Interviewer: The target is a glutamate racemase from Bacteroidota: MAELYFNDHAPIGVIDSGIGGLTVANAIRDLLPNEAIYYFGDTAHLPYGDKSAASVRYYTARITDLLVKKGCKCVVIACNTASSFAAKTAEEIADGVKVIDVVTPVIEHIIQYLSNKKIGIIGTKGTIESRIYPRRLKLEGKNIDVKSMATPLLASMVEEGFFKNKISKAVINQYLSSHHLSGIEALVLACTHYPLIKPEISSYYNAQNIDVEVVDNASLTAKAVRNYLEISGLLNSGIQKPDHFMVSDYTKSFEVSTQIFFGEKVSLEEVRIWD

The starting design is a 72-residue minibinder: MSEEEEEEERIKELGREAFEALYEFEKGEITEEEADEVVDEVFEELAEEFGMTDEDEMFYALYKRFIRSEDQ

Where do they meet?

Designer: On a mostly helical patch of the target, running from Ala54 to Lys69 and from Phe85 to Ile93, edged by loop residues such as His45, Ser52 and Asp95. All structures here are modeled, and every binding outcome is a prediction drawn from them, not a measurement. Each mutant is compared with its parent, the best design so far.

Interviewer: Do E26L and D36Q together cost us any predicted binding?

Designer: Yes, a great deal. In the parent, binder Glu26 hydrogen-bonds to the target's His45 and Tyr59, and binder Asp36 to its Ser52. The mutant has no reliable bound position. Leucine cannot make those side-chain bonds and glutamine changes both reach and charge, but either substitution could be responsible.

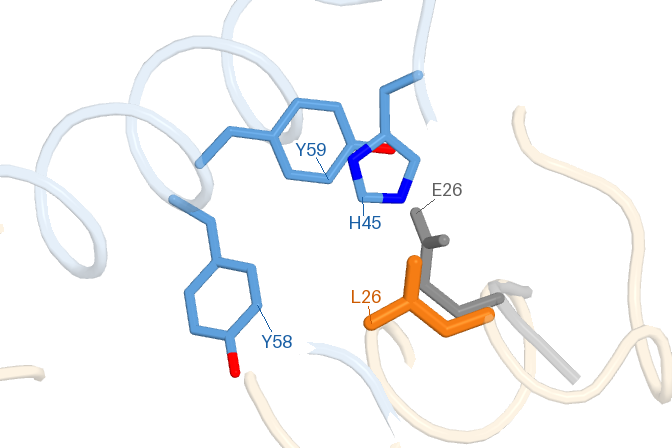
E26L beside target His45, Tyr58 and Tyr59, with the old side chain gray, the new one orange and target residues blue. Here and below, any dashes link polar atoms that lie close in one sampled model; the text follows the consensus of the predictions, so the two can differ.

Interviewer: What would you expect E26Q to do to binding strength?

Designer: Probably nothing. Gln26, in the binder's first helix, gives up the hydrogen bonds to target His45 and Tyr59, but still rests against His45 and now reaches Trp274, bonding to its backbone. That exchange may be about even, so the charge seems dispensable. The parent stays.

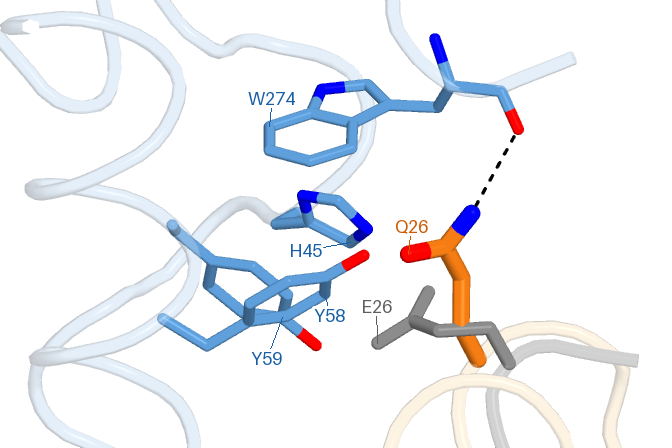
E26Q with target His45, Tyr58, Tyr59 and Trp274.

Interviewer: Are D56G and Y63G likely to make the binder stickier?

Designer: No, likely far less sticky. Both sit in the binder's third helix. Asp56 forms a salt bridge with target Arg57 and a hydrogen bond with Thr89, while Tyr63 lies across Ala61, Arg62, Asp65 and Ile93 and bonds to Asp65. Glycines remove both side chains and tend to loosen helices. No convincing complex emerges, and I cannot divide the blame.

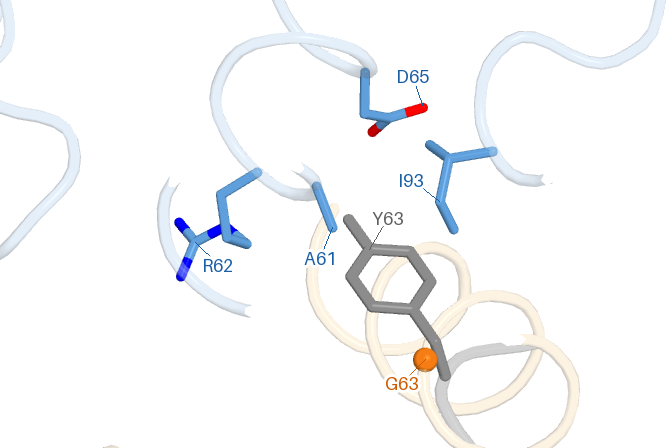
Y63G with target Ala61, Arg62, Asp65 and Ile93.

Interviewer: Explain whether the mutant with L22F and E57H gains or loses affinity.

Designer: It gains a lot of predicted affinity and becomes the parent. In the first helix, Leu22 meets only target Tyr58, whereas Phe22 also covers Ala54 and Ser55. In the third, Glu57 has no lasting target contact, and His57 just grazes target Glu92. The larger ring may fill the surface better, and removing an acid near Glu92 may ease repulsion, but neither is tested alone.

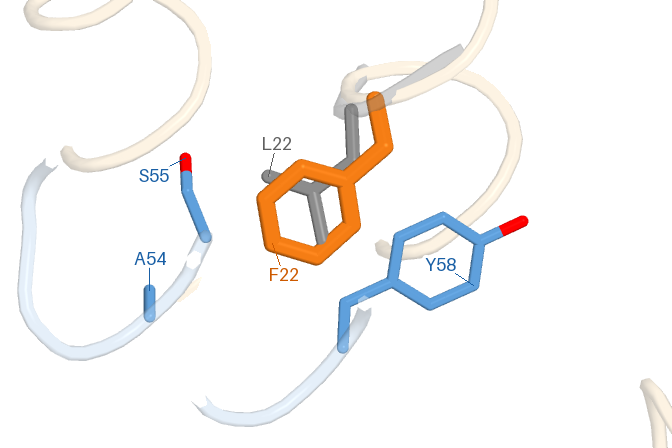
L22F with target Ala54, Ser55 and Tyr58.

Interviewer: Is there a binding cost to D54I with Y60V?

Designer: Yes, a heavy predicted loss. Binder Asp54, in a loop, pairs with target Lys88. Binder Tyr60 leans on target Glu92 and Ile93 and hydrogen-bonds to Asp95. Isoleucine has no charge, and valine lacks tyrosine's reach and hydroxyl. Either might explain why the mutant finds no dependable fit.

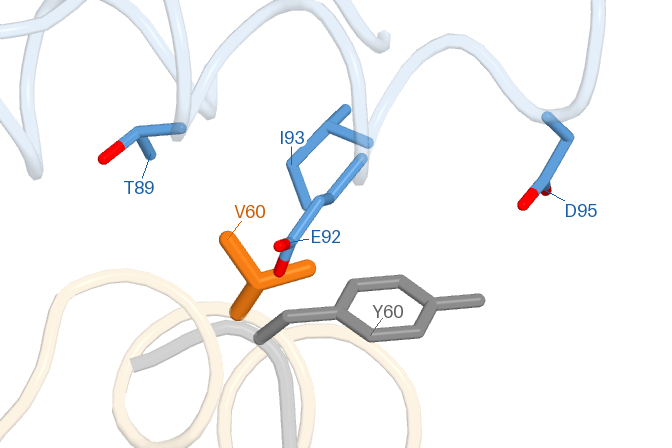
Y60V with target Thr89, Glu92, Ile93 and Asp95.

Interviewer: What do you expect from D56Q?

Designer: Probably much weaker binding. Binder Asp56 sits against target Lys88 and Thr89, bonds to both the side chain and backbone of Thr89, and pairs with Arg57. With glutamine, the binder's placement becomes uncertain. I infer that a short, charged side chain suits this spot better than a longer, neutral one.

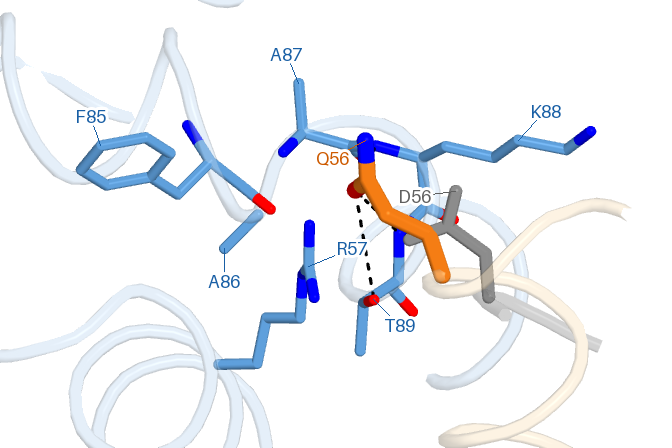
D56Q with target Arg57 and the stretch from Phe85 to Thr89.

Interviewer: Is F59M likely to make it stickier?

Designer: No, likely much less so. From the third helix, binder Phe59 nestles among target Arg57, Tyr58, Ala61 and Thr89. Methionine keeps the others but loses Ala61. Hydrogen bonds also disappear farther off, from binder Glu26 to target Tyr59 and from binder Glu32 to target Ser52. The broad, rigid ring may seat the whole binder in a way a flexible chain cannot.

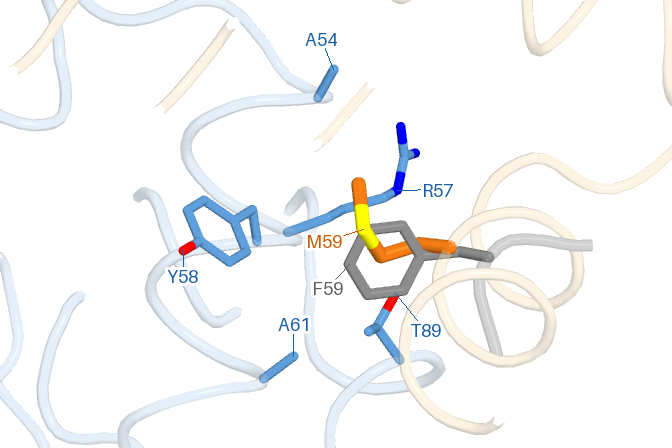
F59M with target Ala54, Arg57, Tyr58, Ala61 and Thr89.

Interviewer: Does the F25M mutant gain or lose affinity against the parent?

Designer: It gains, by prediction, and is the new parent. Phe25, in the binder's first helix, only brushes target Ser55 and Tyr59, while Met25 settles against Tyr59. Binder Phe22 loses touch with Ser55 and binder Glu32 drops a bond to Ser52, yet the balance is favorable. Flexibility may let methionine reach a surface the ring fits poorly.

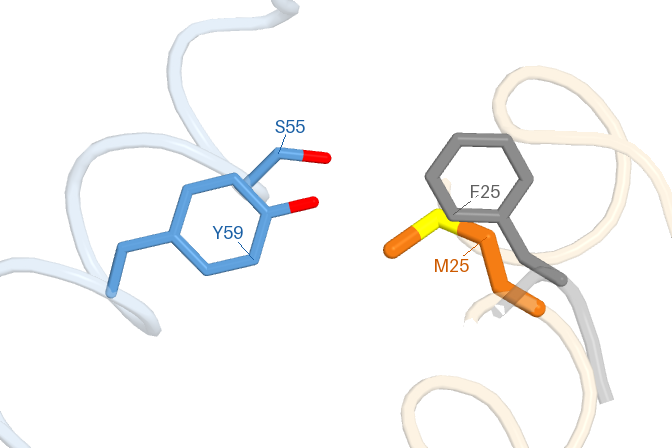
F25M with target Ser55 and Tyr59.

Interviewer: Do E55P and D56Q together cost us anything?

Designer: Yes, predicted binding falls. Binder Glu55 and Asp56 both form salt bridges with target Arg57, and the mutant has neither. Pro55 hardly reaches Arg57. Gln56 spreads toward target Phe85 and Ala86 and bonds to the backbone from Ala87 to Thr89, which apparently does not compensate.

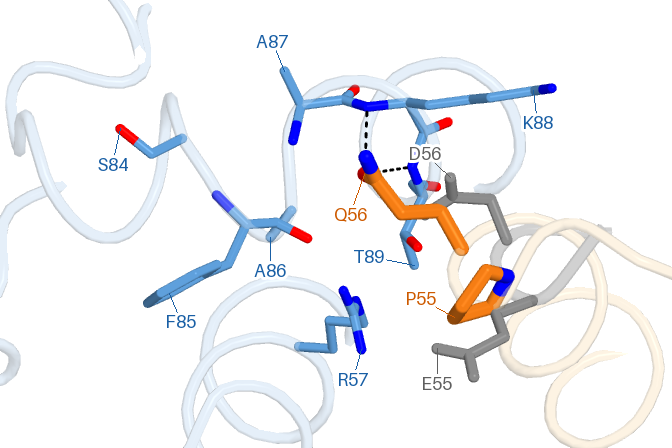
E55P and D56Q with target Arg57 and the stretch from Ser84 to Thr89.

Interviewer: What would D56Q alone do to binding in this parent?

Designer: Probably weaken it greatly. Gln56 again bonds to the target backbone, and binder Asp54 gains a salt bridge with target Lys88. But position 56 loses its pairing with Arg57 and its bond to the Thr89 side chain, and binder Phe59 slips off target Ala61. New contacts seem a poor replacement for the aspartate's fit. Why the loss is milder alongside Pro55 is unclear from the contacts.

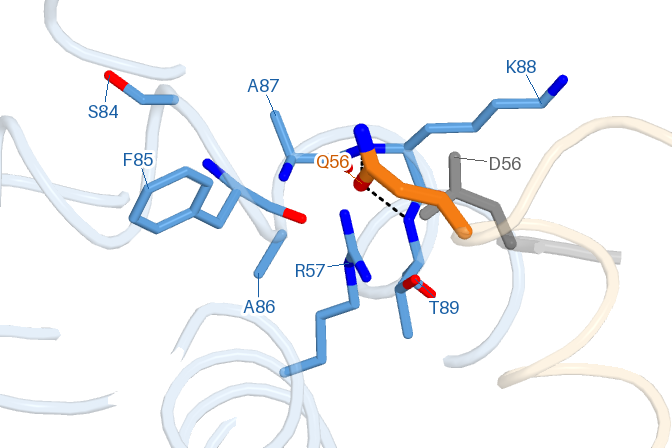
D56Q with target Arg57 and residues Ser84 through Thr89.

Interviewer: Is E55P by itself likely to make the binder stickier?

Designer: No, likely unchanged, so the parent stays. Binder Glu55's salt bridge to target Arg57 gives way to a glancing contact, and proline is often tolerated at the start of a helix, where this sits. Of the two acids facing Arg57, Asp56 appears to be the one that matters.

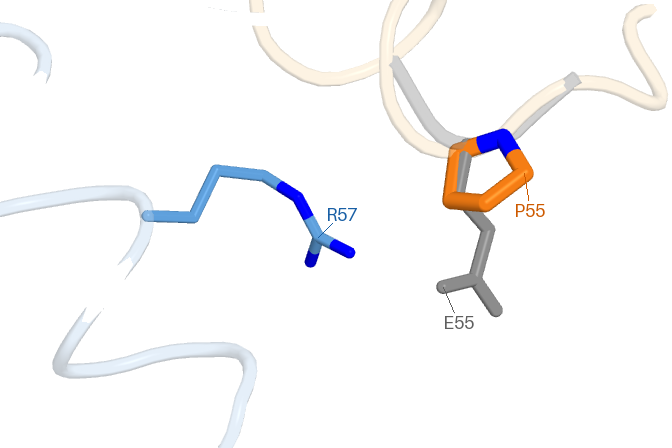
E55P with target Arg57.

Interviewer: Explain whether K12R with D56Q gains or loses affinity.

Designer: It loses a great deal of predicted affinity. Position 12, in the binder's first helix, has no persistent target contact as lysine or arginine. Gln56 repeats its earlier pattern, with the Arg57 salt bridge gone and binder Phe59 off target Ala61. Since D56Q alone does likewise, it is the probable cause.

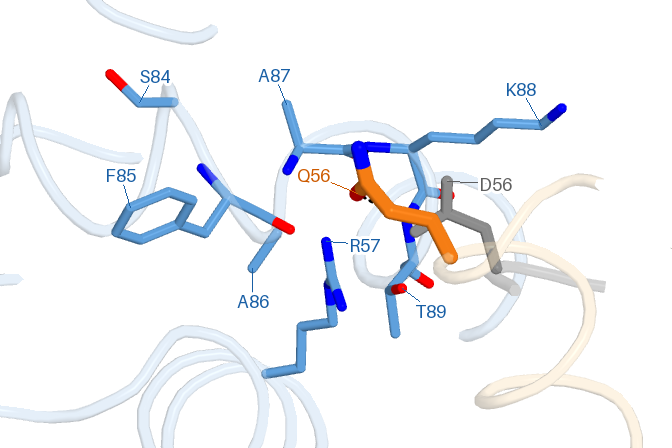
D56Q beside target Arg57 and the Ser84 to Thr89 segment.

Interviewer: Does E9A cost us any binding?

Designer: No, predicted binding holds. Neither glutamate nor alanine at this first-helix position engages the target, and alanine suits a helix. With nothing gained, the parent is kept.

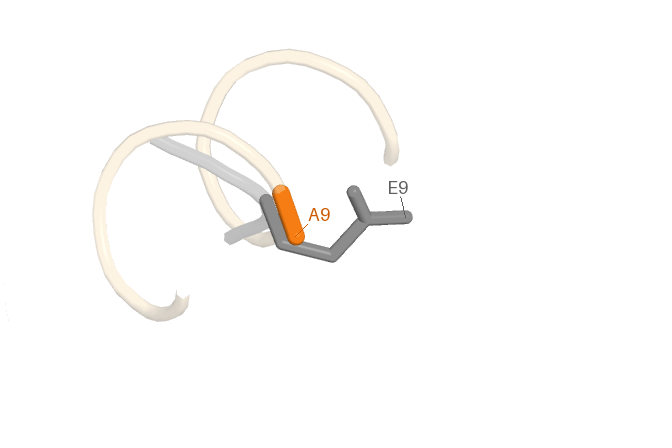
E9A, with no target residue close enough to draw.

Interviewer: What do you expect L62A to do?

Designer: Probably weaken binding sharply, and the mutant has no trustworthy docking. Binder Leu62 makes no regular contact with the target, so the interface contacts don't explain this. It may support the binder's own core, holding the third helix so that Phe59 and Tyr63 face the target.

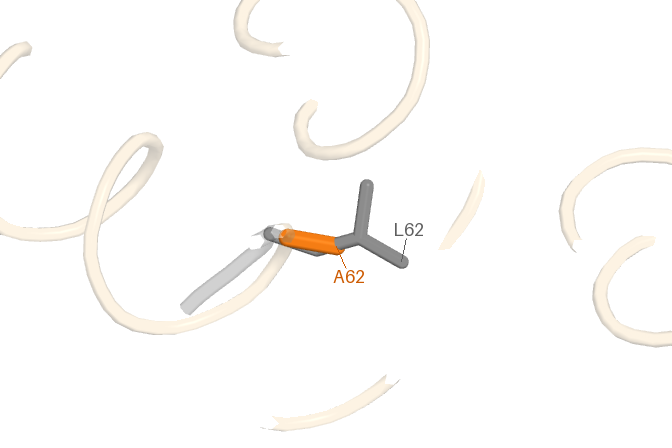
L62A, with no target residue near enough to show.

Interviewer: Is F19N likely to make it stickier?

Designer: No, likely far less sticky. Binder Phe19, in the first helix, lies against target Tyr58, as do binder Phe22 and Phe59. With asparagine, no well-defined complex is predicted. A small polar side chain presumably leaves a gap in that hydrophobic cluster, and may unsettle the fold too.

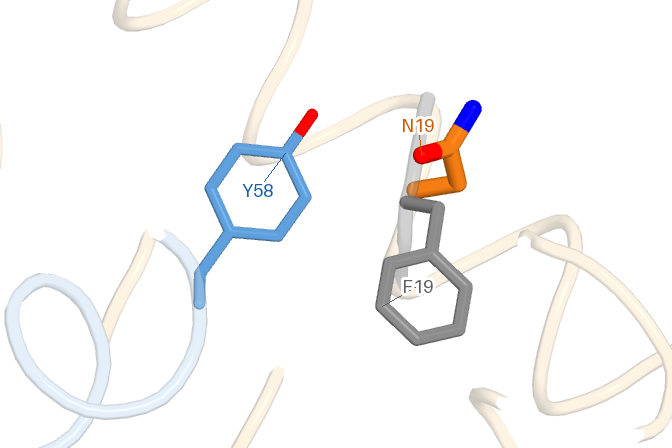
F19N with target Tyr58.

Interviewer: Does combining D56Q and F59M gain or lose affinity?

Designer: It loses heavily in the prediction, and the binder shifts position. Both residues leave their partners around target Arg57 and Thr89. Gln56 skims target Ala170, Asn173 and Gln174, while Met59 lands on Ile167 and Ala170. Each substitution is damaging alone, so I read this as lost anchoring.

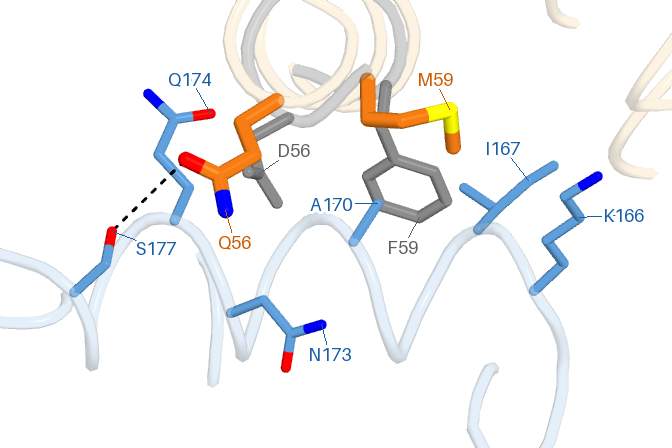
D56Q and F59M, with the old binder laid onto the new pose, near target Lys166, Ile167, Ala170, Asn173, Gln174 and Ser177.

Interviewer: Which design is best overall?

Designer: The one carrying L22F, F25M and E57H. It has a confidently modeled interface and is predicted to bind far better than the start: MSEEEEEEERIKELGREAFEAFYEMEKGEITEEEADEVVDEVFEELAEEFGMTDEDHMFYALYKRFIRSEDQ

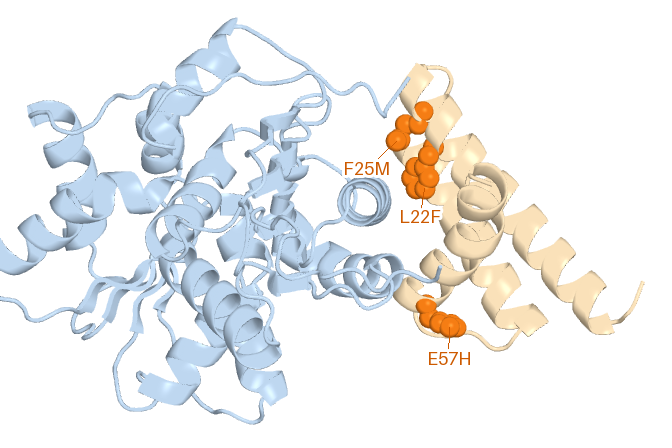
The final complex, with the target pale blue, the binder pale orange and the side chains that differ from the start as orange spheres.

Interviewer: So what does this target want from a binder?

Designer: The predictions favor hydrophobic cover for target Tyr58, with phenylalanines at binder positions 19 and 59. Phe22 joins them, though its gain is shared with His57. Target Tyr59 favors methionine over phenylalanine at binder position 25. At binder position 56, they favor a short acid that engages both Arg57 and Thr89.

Binder Tyr60 and Tyr63 cover the area around target Ile93 and look worth keeping, though each is only changed as part of a pair. Around the rim, binder Glu32 and Asp36 bond to target Ser52, and binder Arg68 pairs with target Asp65 and Asp95. There is some freedom in the binder, since position 26 accepts glutamine, 55 proline and 9 alanine.

The predictions argue against glutamine at 56, methionine at 59 and a small polar residue at 19. They also warn against trimming Leu62, which appears to matter without directly engaging the target.